# Side-chain preferences of a minibinder against a cyanobacterial GRAM domain-containing protein

## The starting interface

The starting design was an 80-residue helical minibinder that lay against a GRAM domain-containing protein from an unclassified Synechococcus, using its second and third helices and the loop between them. All structures and outcomes described here were predicted by a model, and none was measured.

Target sequence: MQTKLEAGEAILRKSPANHQRGIEAVGGRLYLTQQRLIFEAHAFNVQTGATVVPLPSITALRKDWTLLFGAIPVFPNCLVVSSQAGEDNRFTLFRRTPWIEEIQKLKGMT

Starting binder: SLEELEEKAYAALKEFLEKLFPEVEKLVKEGKSFSEVIAFIQEEGKELFKNEDEKVFGEEALDLLQEFIKAVEELLLENQ

Co-folded model of the target and the binder:
């Protein structure tokens, strides 16, 4: 993992995932820590930095569909993470329920 | 073992998608509307991901799904 963790920050969950960017999907890994979600594209992909979503900034989590042409639902295997800035991050990944439950638990603990 | 579960899930997914793509091609060649083709894929996708939280998929399964999506996109663009 290229993202540097803070002192006391640990990886609690990780999974392969695709991050939907417009009409394209970028393969990589999604990580959960006590503080944030971190998406890193695969090491041989373009390295423009990680996508980081601080847990306090998350306003909603929902199960949704992965999109054909960036717009048309085809498979019900997307996790949408909405944040305070009004930005949605769409991740295609397996076993979405444990991710939602763990994030909600962490937000409840502070 | 975890490796055996991942291999079984991957093989089942691959077999499912290999059967599904020719069916999509058939609908397009029969002149079905865009909406009808998409509805068919959606119904098959619901069945495929029924109980998805219980399935053990690795990174290769994501690649396979993405390849399928790209193939459908290409098919639909070529026949618009």
């Amino acid at each position: 993992m290229q993202t540097k963790l803070e002192a006391g920050e640990a990886i609690l969950r990780k999974s392969p995932a695709n991050h939907q960017r417009g009409i394209e999907a970028v393969g990589g890994r999604l990580y959960l820590t006590q503080q944030r979600l971190i998406f890193e594209a695969h090491a041989f992909n373009v390295q423009t930095g990680a996508t980081v979503v601080p847990l306090p900034s998350i306003t909603a989590l929902r199960k949704d569909w992965t999109l054909l042409f960036g717009a048309i639902p085809v498979f019900p295997n997307c996790l949408v993470v909405s944040s305070q800035a009004g930005e949605d991050n769409r991740f295609t990944l397996f076993r979405r329920t444990p991710w939602i439950e763990e994030i909600q638990k962490l937000k409840g603990m502070t | 073992s975890l490796e055996e579960l991942e291999e079984k899930a991957y093989a089942a997914l691959k077999e499912f998608l290999e059967k599904l793509f020719p069916e999509v091609e058939k609908l397009v060649k029969e002149g079905k509307s865009f909406s009808e083709v998409i509805a068919f894929i959606q119904e098959e996708g619901k069945e495929l991901f029924k109980n998805e939280d219980e399935k053990v998929f690795g990174e290769e399964a994501l690649d396979l799904l993405q390849e399928f999506i790209k193939a459908v996109e290409e098919l639909l663009l070529e026949n618009q």

Helix 2 ran along target Trp65 and the stretch from Ile72 to Asn77. The binder's loop met target Phe94, Arg95, Arg96 and Thr97, while helix 3 extended from target Pro16 and His42, across Phe94 and Phe75, to Leu68 and Phe69. Each candidate carried one or two binder substitutions and was compared with the incumbent, the best design up to that point.

## The central contacts

The first candidate, D53K with L62E, scored far below the starting design. No reliable pose was obtained, so only the old contacts offer clues. Binder Asp53 had hydrogen-bonded to target Arg95 and Thr97, and binder Leu62 had rested on target Pro16, Ala17, Thr92 and Phe94. A positive charge beside arginine or a carboxylate in a largely nonpolar site could each have been costly.

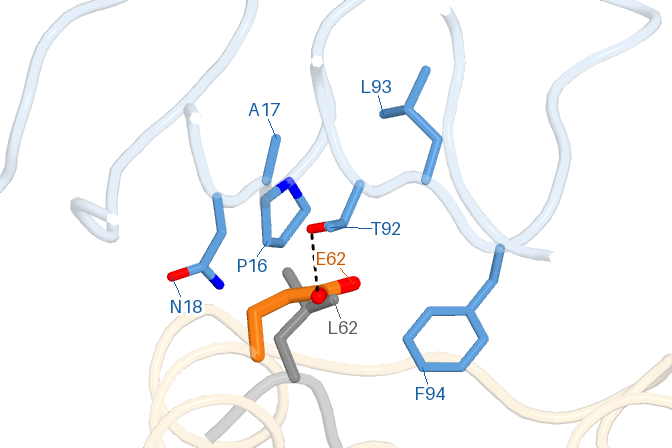
L62E is shown near target Pro16, Ala17, Thr92 and Phe94, with the old side chain gray, the new one orange and target residues blue. These views use one predicted model apiece and draw its polar contacts as dashes; the text counts only contacts that most of the models share.

I38Q with L62M came out behind in the prediction. In helix 2, Gln38 kept the contact with target Ile72 and added a hydrogen bond to the backbone of target Pro73. Binder Met62 retained the leucine's partners and also reached target Leu93. Contacts elsewhere shifted, including the loss of binder Ala61 from target Phe94, but neither substitution could be singled out.

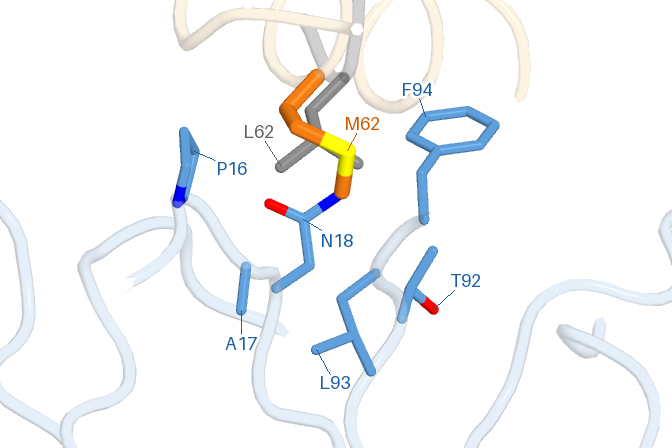
L62M is shown with target Pro16, Ala17, Thr92, Leu93 and Phe94.

The loop substitutions F57E and G58M were superior by the score and gave a new incumbent. Binder Phe57 had lain against target Phe94, whereas Glu57 lay against target Arg95, a plausible partner for an acid. Met58, like the glycine before it, only grazed the target. Binder Glu52 gained a salt bridge to target Lys63, although binder Asp53 lost its hydrogen bonds.

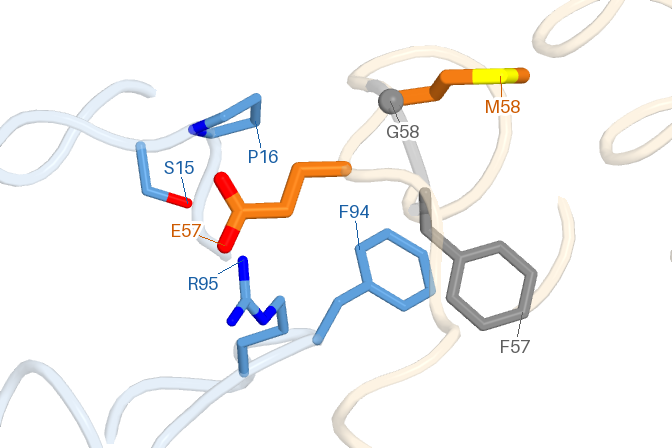
F57E and G58M are shown near target Pro16, Phe94 and Arg95.

## The aromatic surface and its margins

L77V left the score essentially unchanged and was not retained. Near the end of helix 3, valine touched target Phe69 as leucine had, suggesting that the shorter nonpolar side chain sufficed.

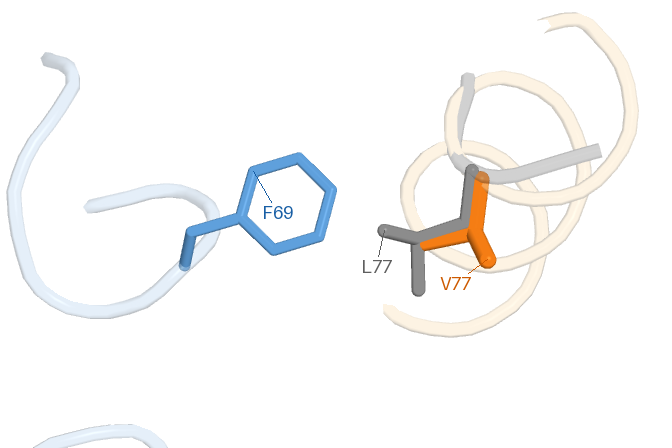
L77V is shown beside target Phe69.

Q42F with F49Y, both in helix 2, was far inferior by the score, and the model could not place the binder confidently. Gln42 had contacted target Trp65 and hydrogen-bonded to the backbone of target Pro73, a bond that a phenylalanine side chain cannot make. Binder Phe49 had fitted against target Phe75, Pro76, Asn77 and Phe94, where an added hydroxyl may have lacked room or a partner. Either change could have been responsible.

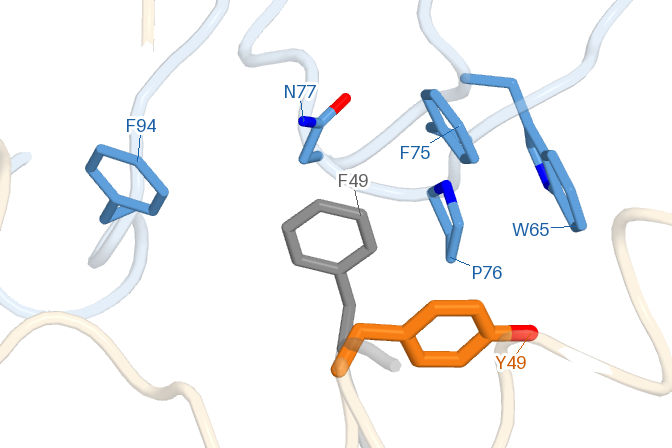
F49Y, with the variant superimposed on the earlier design's pose, is shown among target Phe75, Pro76, Asn77 and Phe94.

With the reversion E57F, predicted affinity was lower than the incumbent's. The ring returned to target Phe94, the contact with target Arg95 disappeared, and binder Lys55 lost its own contact with Phe94. Because Met58 remained, this candidate isolated the advantage of glutamate over phenylalanine at position 57. It did not establish what Met58 contributed.

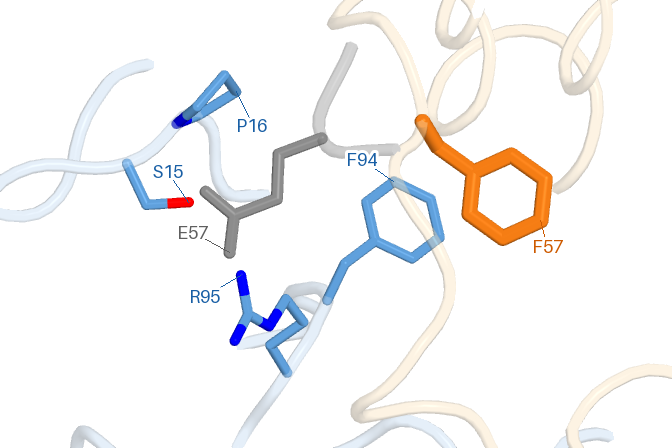
E57F is shown near target Phe94 and Arg95.

## The loop and its charged neighbours

K46E with E59Q scored about level with the incumbent, which stayed. In helix 2, Glu46 lay on target Trp65 much as lysine had. At the start of helix 3, Gln59 kept the contacts with target Pro16 and His42 but gave up the glutamate's salt bridge to target Arg29. Unless the two changes offset each other, that bridge mattered little.

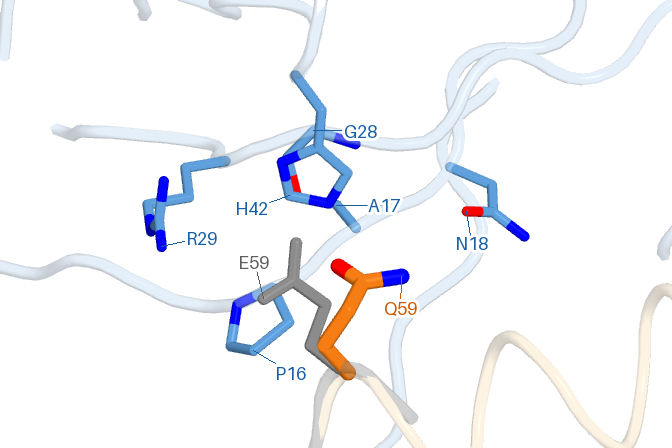
E59Q is shown with target Pro16, Arg29 and His42.

E52R with A61Q came out far behind, with no dependable pose. Binder Glu52 had formed salt bridges with target Lys63 and Arg96, so an arginine would be expected to meet repulsion. In helix 3, the small Ala61 had sat against target Phe94, where glutamine may have been too bulky. The pairing left these explanations unseparated.

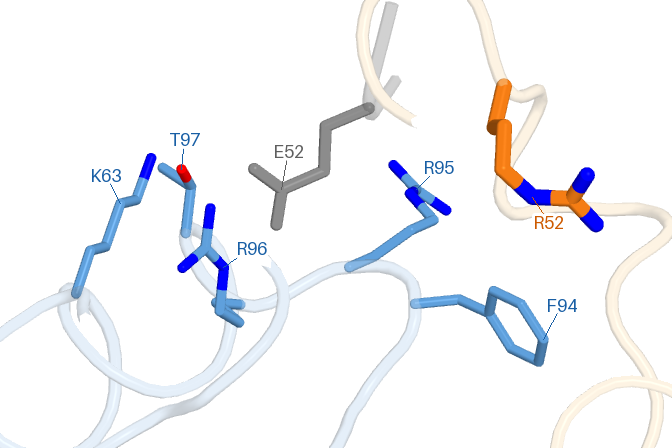
E52R, with the variant superimposed on the earlier design's pose, is shown near target Lys63, Arg95 and Arg96.

E52D with E59R scored above the incumbent and replaced it. The shorter Asp52 lost the bridge to target Lys63, kept that to Arg96, and hydrogen-bonded to the backbones of target Arg95 and Arg96. Binder Arg59 exchanged the glutamate's polar contacts for hydrogen bonds to target Asn18 and the backbones of Ala17 and Gly28. Binder Asp53 also recovered its bonds, and Glu57 formed a salt bridge with target Arg95. This network plausibly explained the gain, though neither substitution could claim it alone.

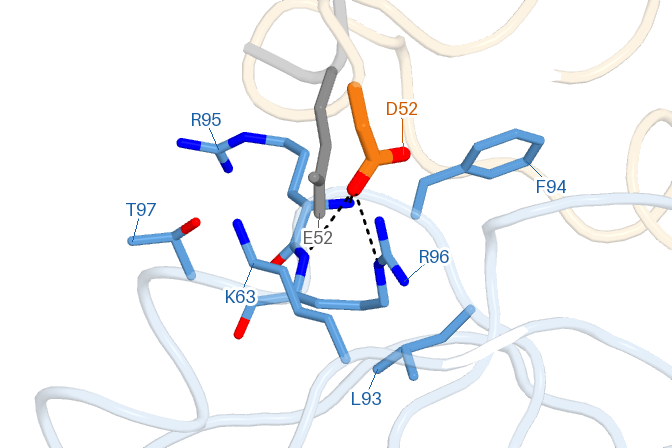
E52D is shown with target Lys63, Phe94, Arg95 and Arg96.

The candidate V56H fell far below the incumbent in score. Neither valine nor histidine made more than a glancing contact with target Phe94, yet binder Asp52 and Asp53 both lost hydrogen bonds to target Arg95. Valine therefore probably helped to hold the loop in shape.

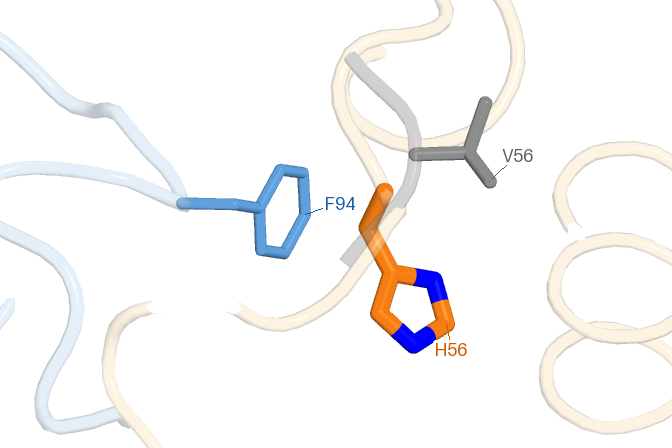
V56H is shown near target Phe94.

## The helices along the target's hydrophobic edge

F34W, in helix 2, made no appreciable difference to the score and was not kept. Tryptophan lay on target Phe69, where phenylalanine had lain on target Ile72, apparently trading one nonpolar contact for another.

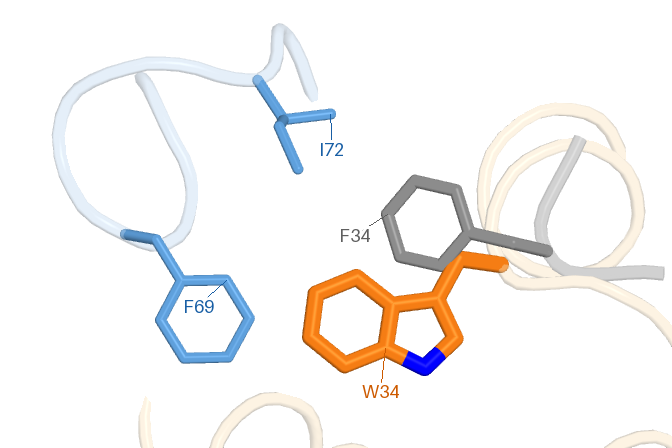
F34W is shown with target Phe69 and Ile72.

Predicted affinity was lower for R59K with I69L. Binder Lys59 still touched target Pro16 and His42 but made none of the arginine's hydrogen bonds, while binder Leu69 kept the isoleucine's contacts with target Leu68, Val74 and Phe75. The missing bonds were the more evident explanation, although a poorer fit of leucine could not be excluded.

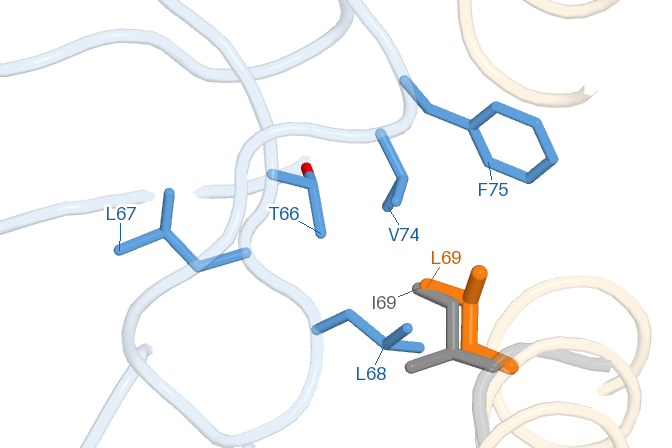
I69L is shown against target Leu68, Val74 and Phe75.

E73V, in helix 3, proved far inferior by the score. Glutamate had packed against target Leu68 and Phe69 and hydrogen-bonded to the backbone of Phe69, whereas valine scarcely reached Leu68. Binder Ile38, Ile41 and Val72 also lost contacts. Despite the hydrophobic surroundings, the position appeared to need reach and a hydrogen-bond acceptor.

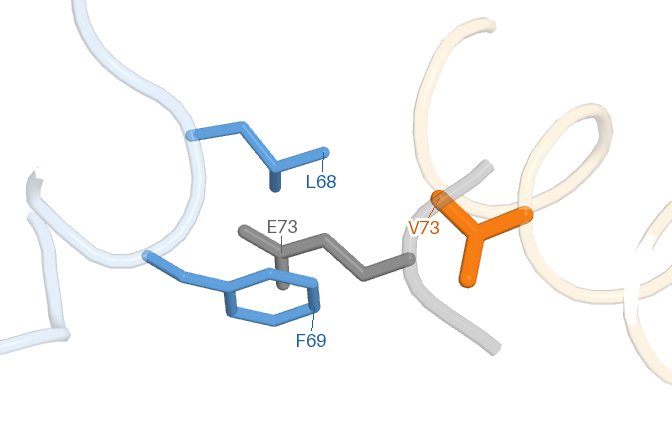
E73V is shown beside target Leu68 and Phe69.

## The loop and its flanking helices

The loop substitution K55M came out ahead in the prediction and was carried forward. Both side chains rested on target Phe94, so the contacts alone did not explain the gain. Methionine may have suited the ring better, and it removed a positive charge from a loop that faced target arginines.

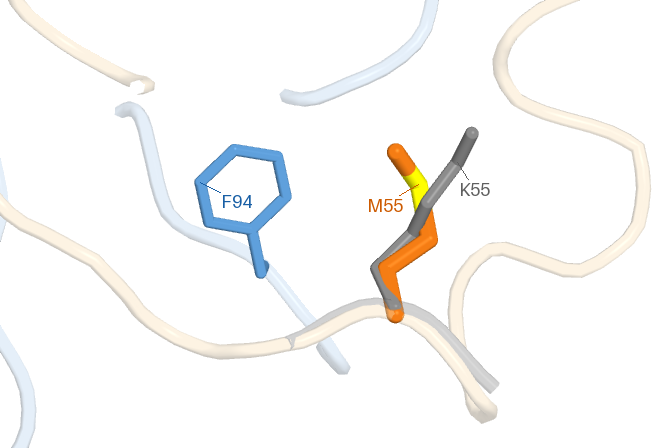
K55M is shown against target Phe94.

I38A with E73K scored below the incumbent. Binder Ala38 only brushed target Ile72, against which isoleucine had packed. Binder Lys73 was long enough to stay on target Leu68 and Phe69 but lost the backbone hydrogen bond. Its reach may explain why the decline was milder than with valine, although the two substitutions were not separated.

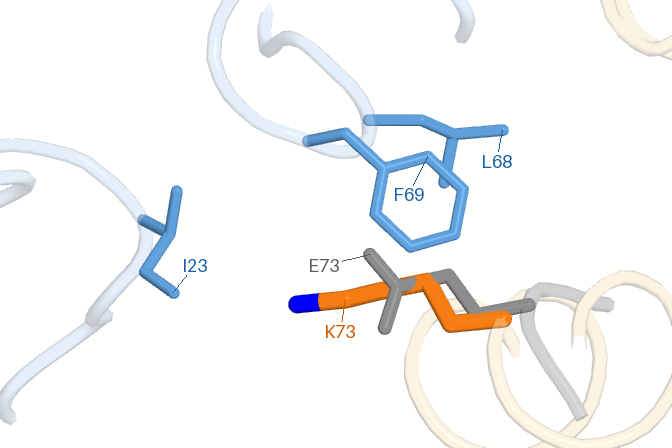
E73K is shown with target Leu68 and Phe69.

For D53L, predicted affinity was far lower. Binder Asp53 had bonded to target Thr97 and, through its own backbone, to target Arg95. Leucine made neither connection and hardly met the target, and binder Asp52 lost contacts as well. Aspartate thus appeared to anchor the loop, consistent with the earlier result for the pair containing D53K.

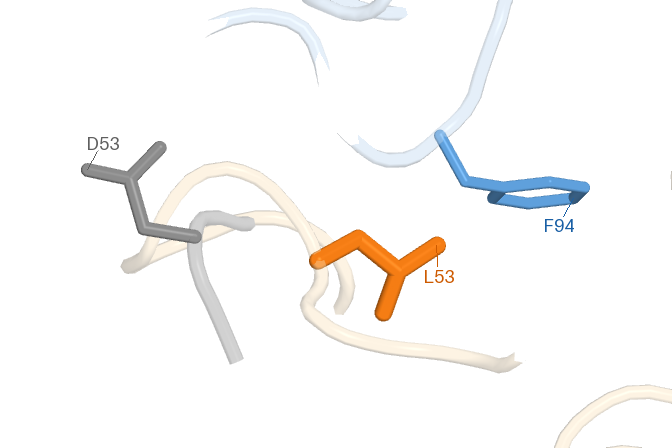
D53L, with the old binder superimposed on the new pose, is shown near target Phe94.

## The resulting design

The best design carried E52D, K55M, F57E, G58M and E59R. It scored far above the starting design, and its interface was predicted with confidence.

Final binder: SLEELEEKAYAALKEFLEKLFPEVEKLVKEGKSFSEVIAFIQEEGKELFKNDDEMVEMREALDLLQEFIKAVEELLLENQ

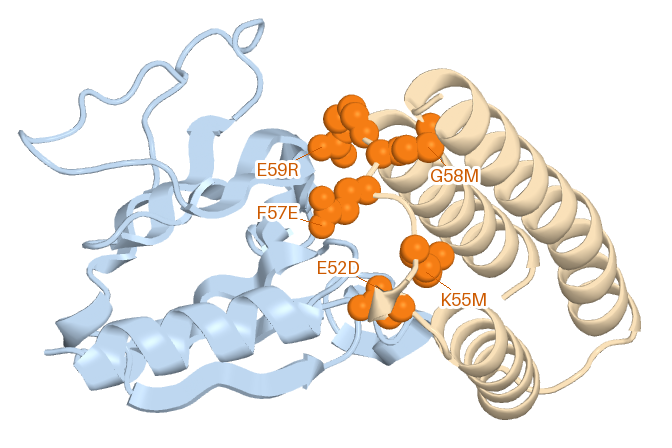
The whole final complex is shown with the target pale blue, the binder pale orange and the side chains that differ from the start as orange spheres.

## What the target wants from a binder

The predictions favored an acidic loop facing target Arg95, Arg96 and Thr97, built from binder Asp52, Asp53 and Glu57, with Val56 apparently supporting its shape. Around target Phe94 and Phe75 they favored a nonpolar cover, supplied by binder Phe49, Met55, Ala61, Leu62, Leu65 and Ile69, with Ile38 on target Ile72 nearby. Long polar side chains suited the edges: binder Arg59 beside target Ala17, Asn18 and Gly28, and binder Gln42 and Glu73 at the backbones of target Pro73 and Phe69, respectively. Binder positions 34, 46 and 77 tolerated the alternatives tried.

The clearest changes to avoid, each tested alone, were leucine at binder position 53, histidine at 56, valine at 73 and, less severely, phenylalanine at 57. On the weaker evidence of paired substitutions, the predictions also disfavored positive charge at 52 or 53, polar groups at 49, 61 or 62, a smaller side chain at 38, and loss of the hydrogen bonds made at 42 and 59.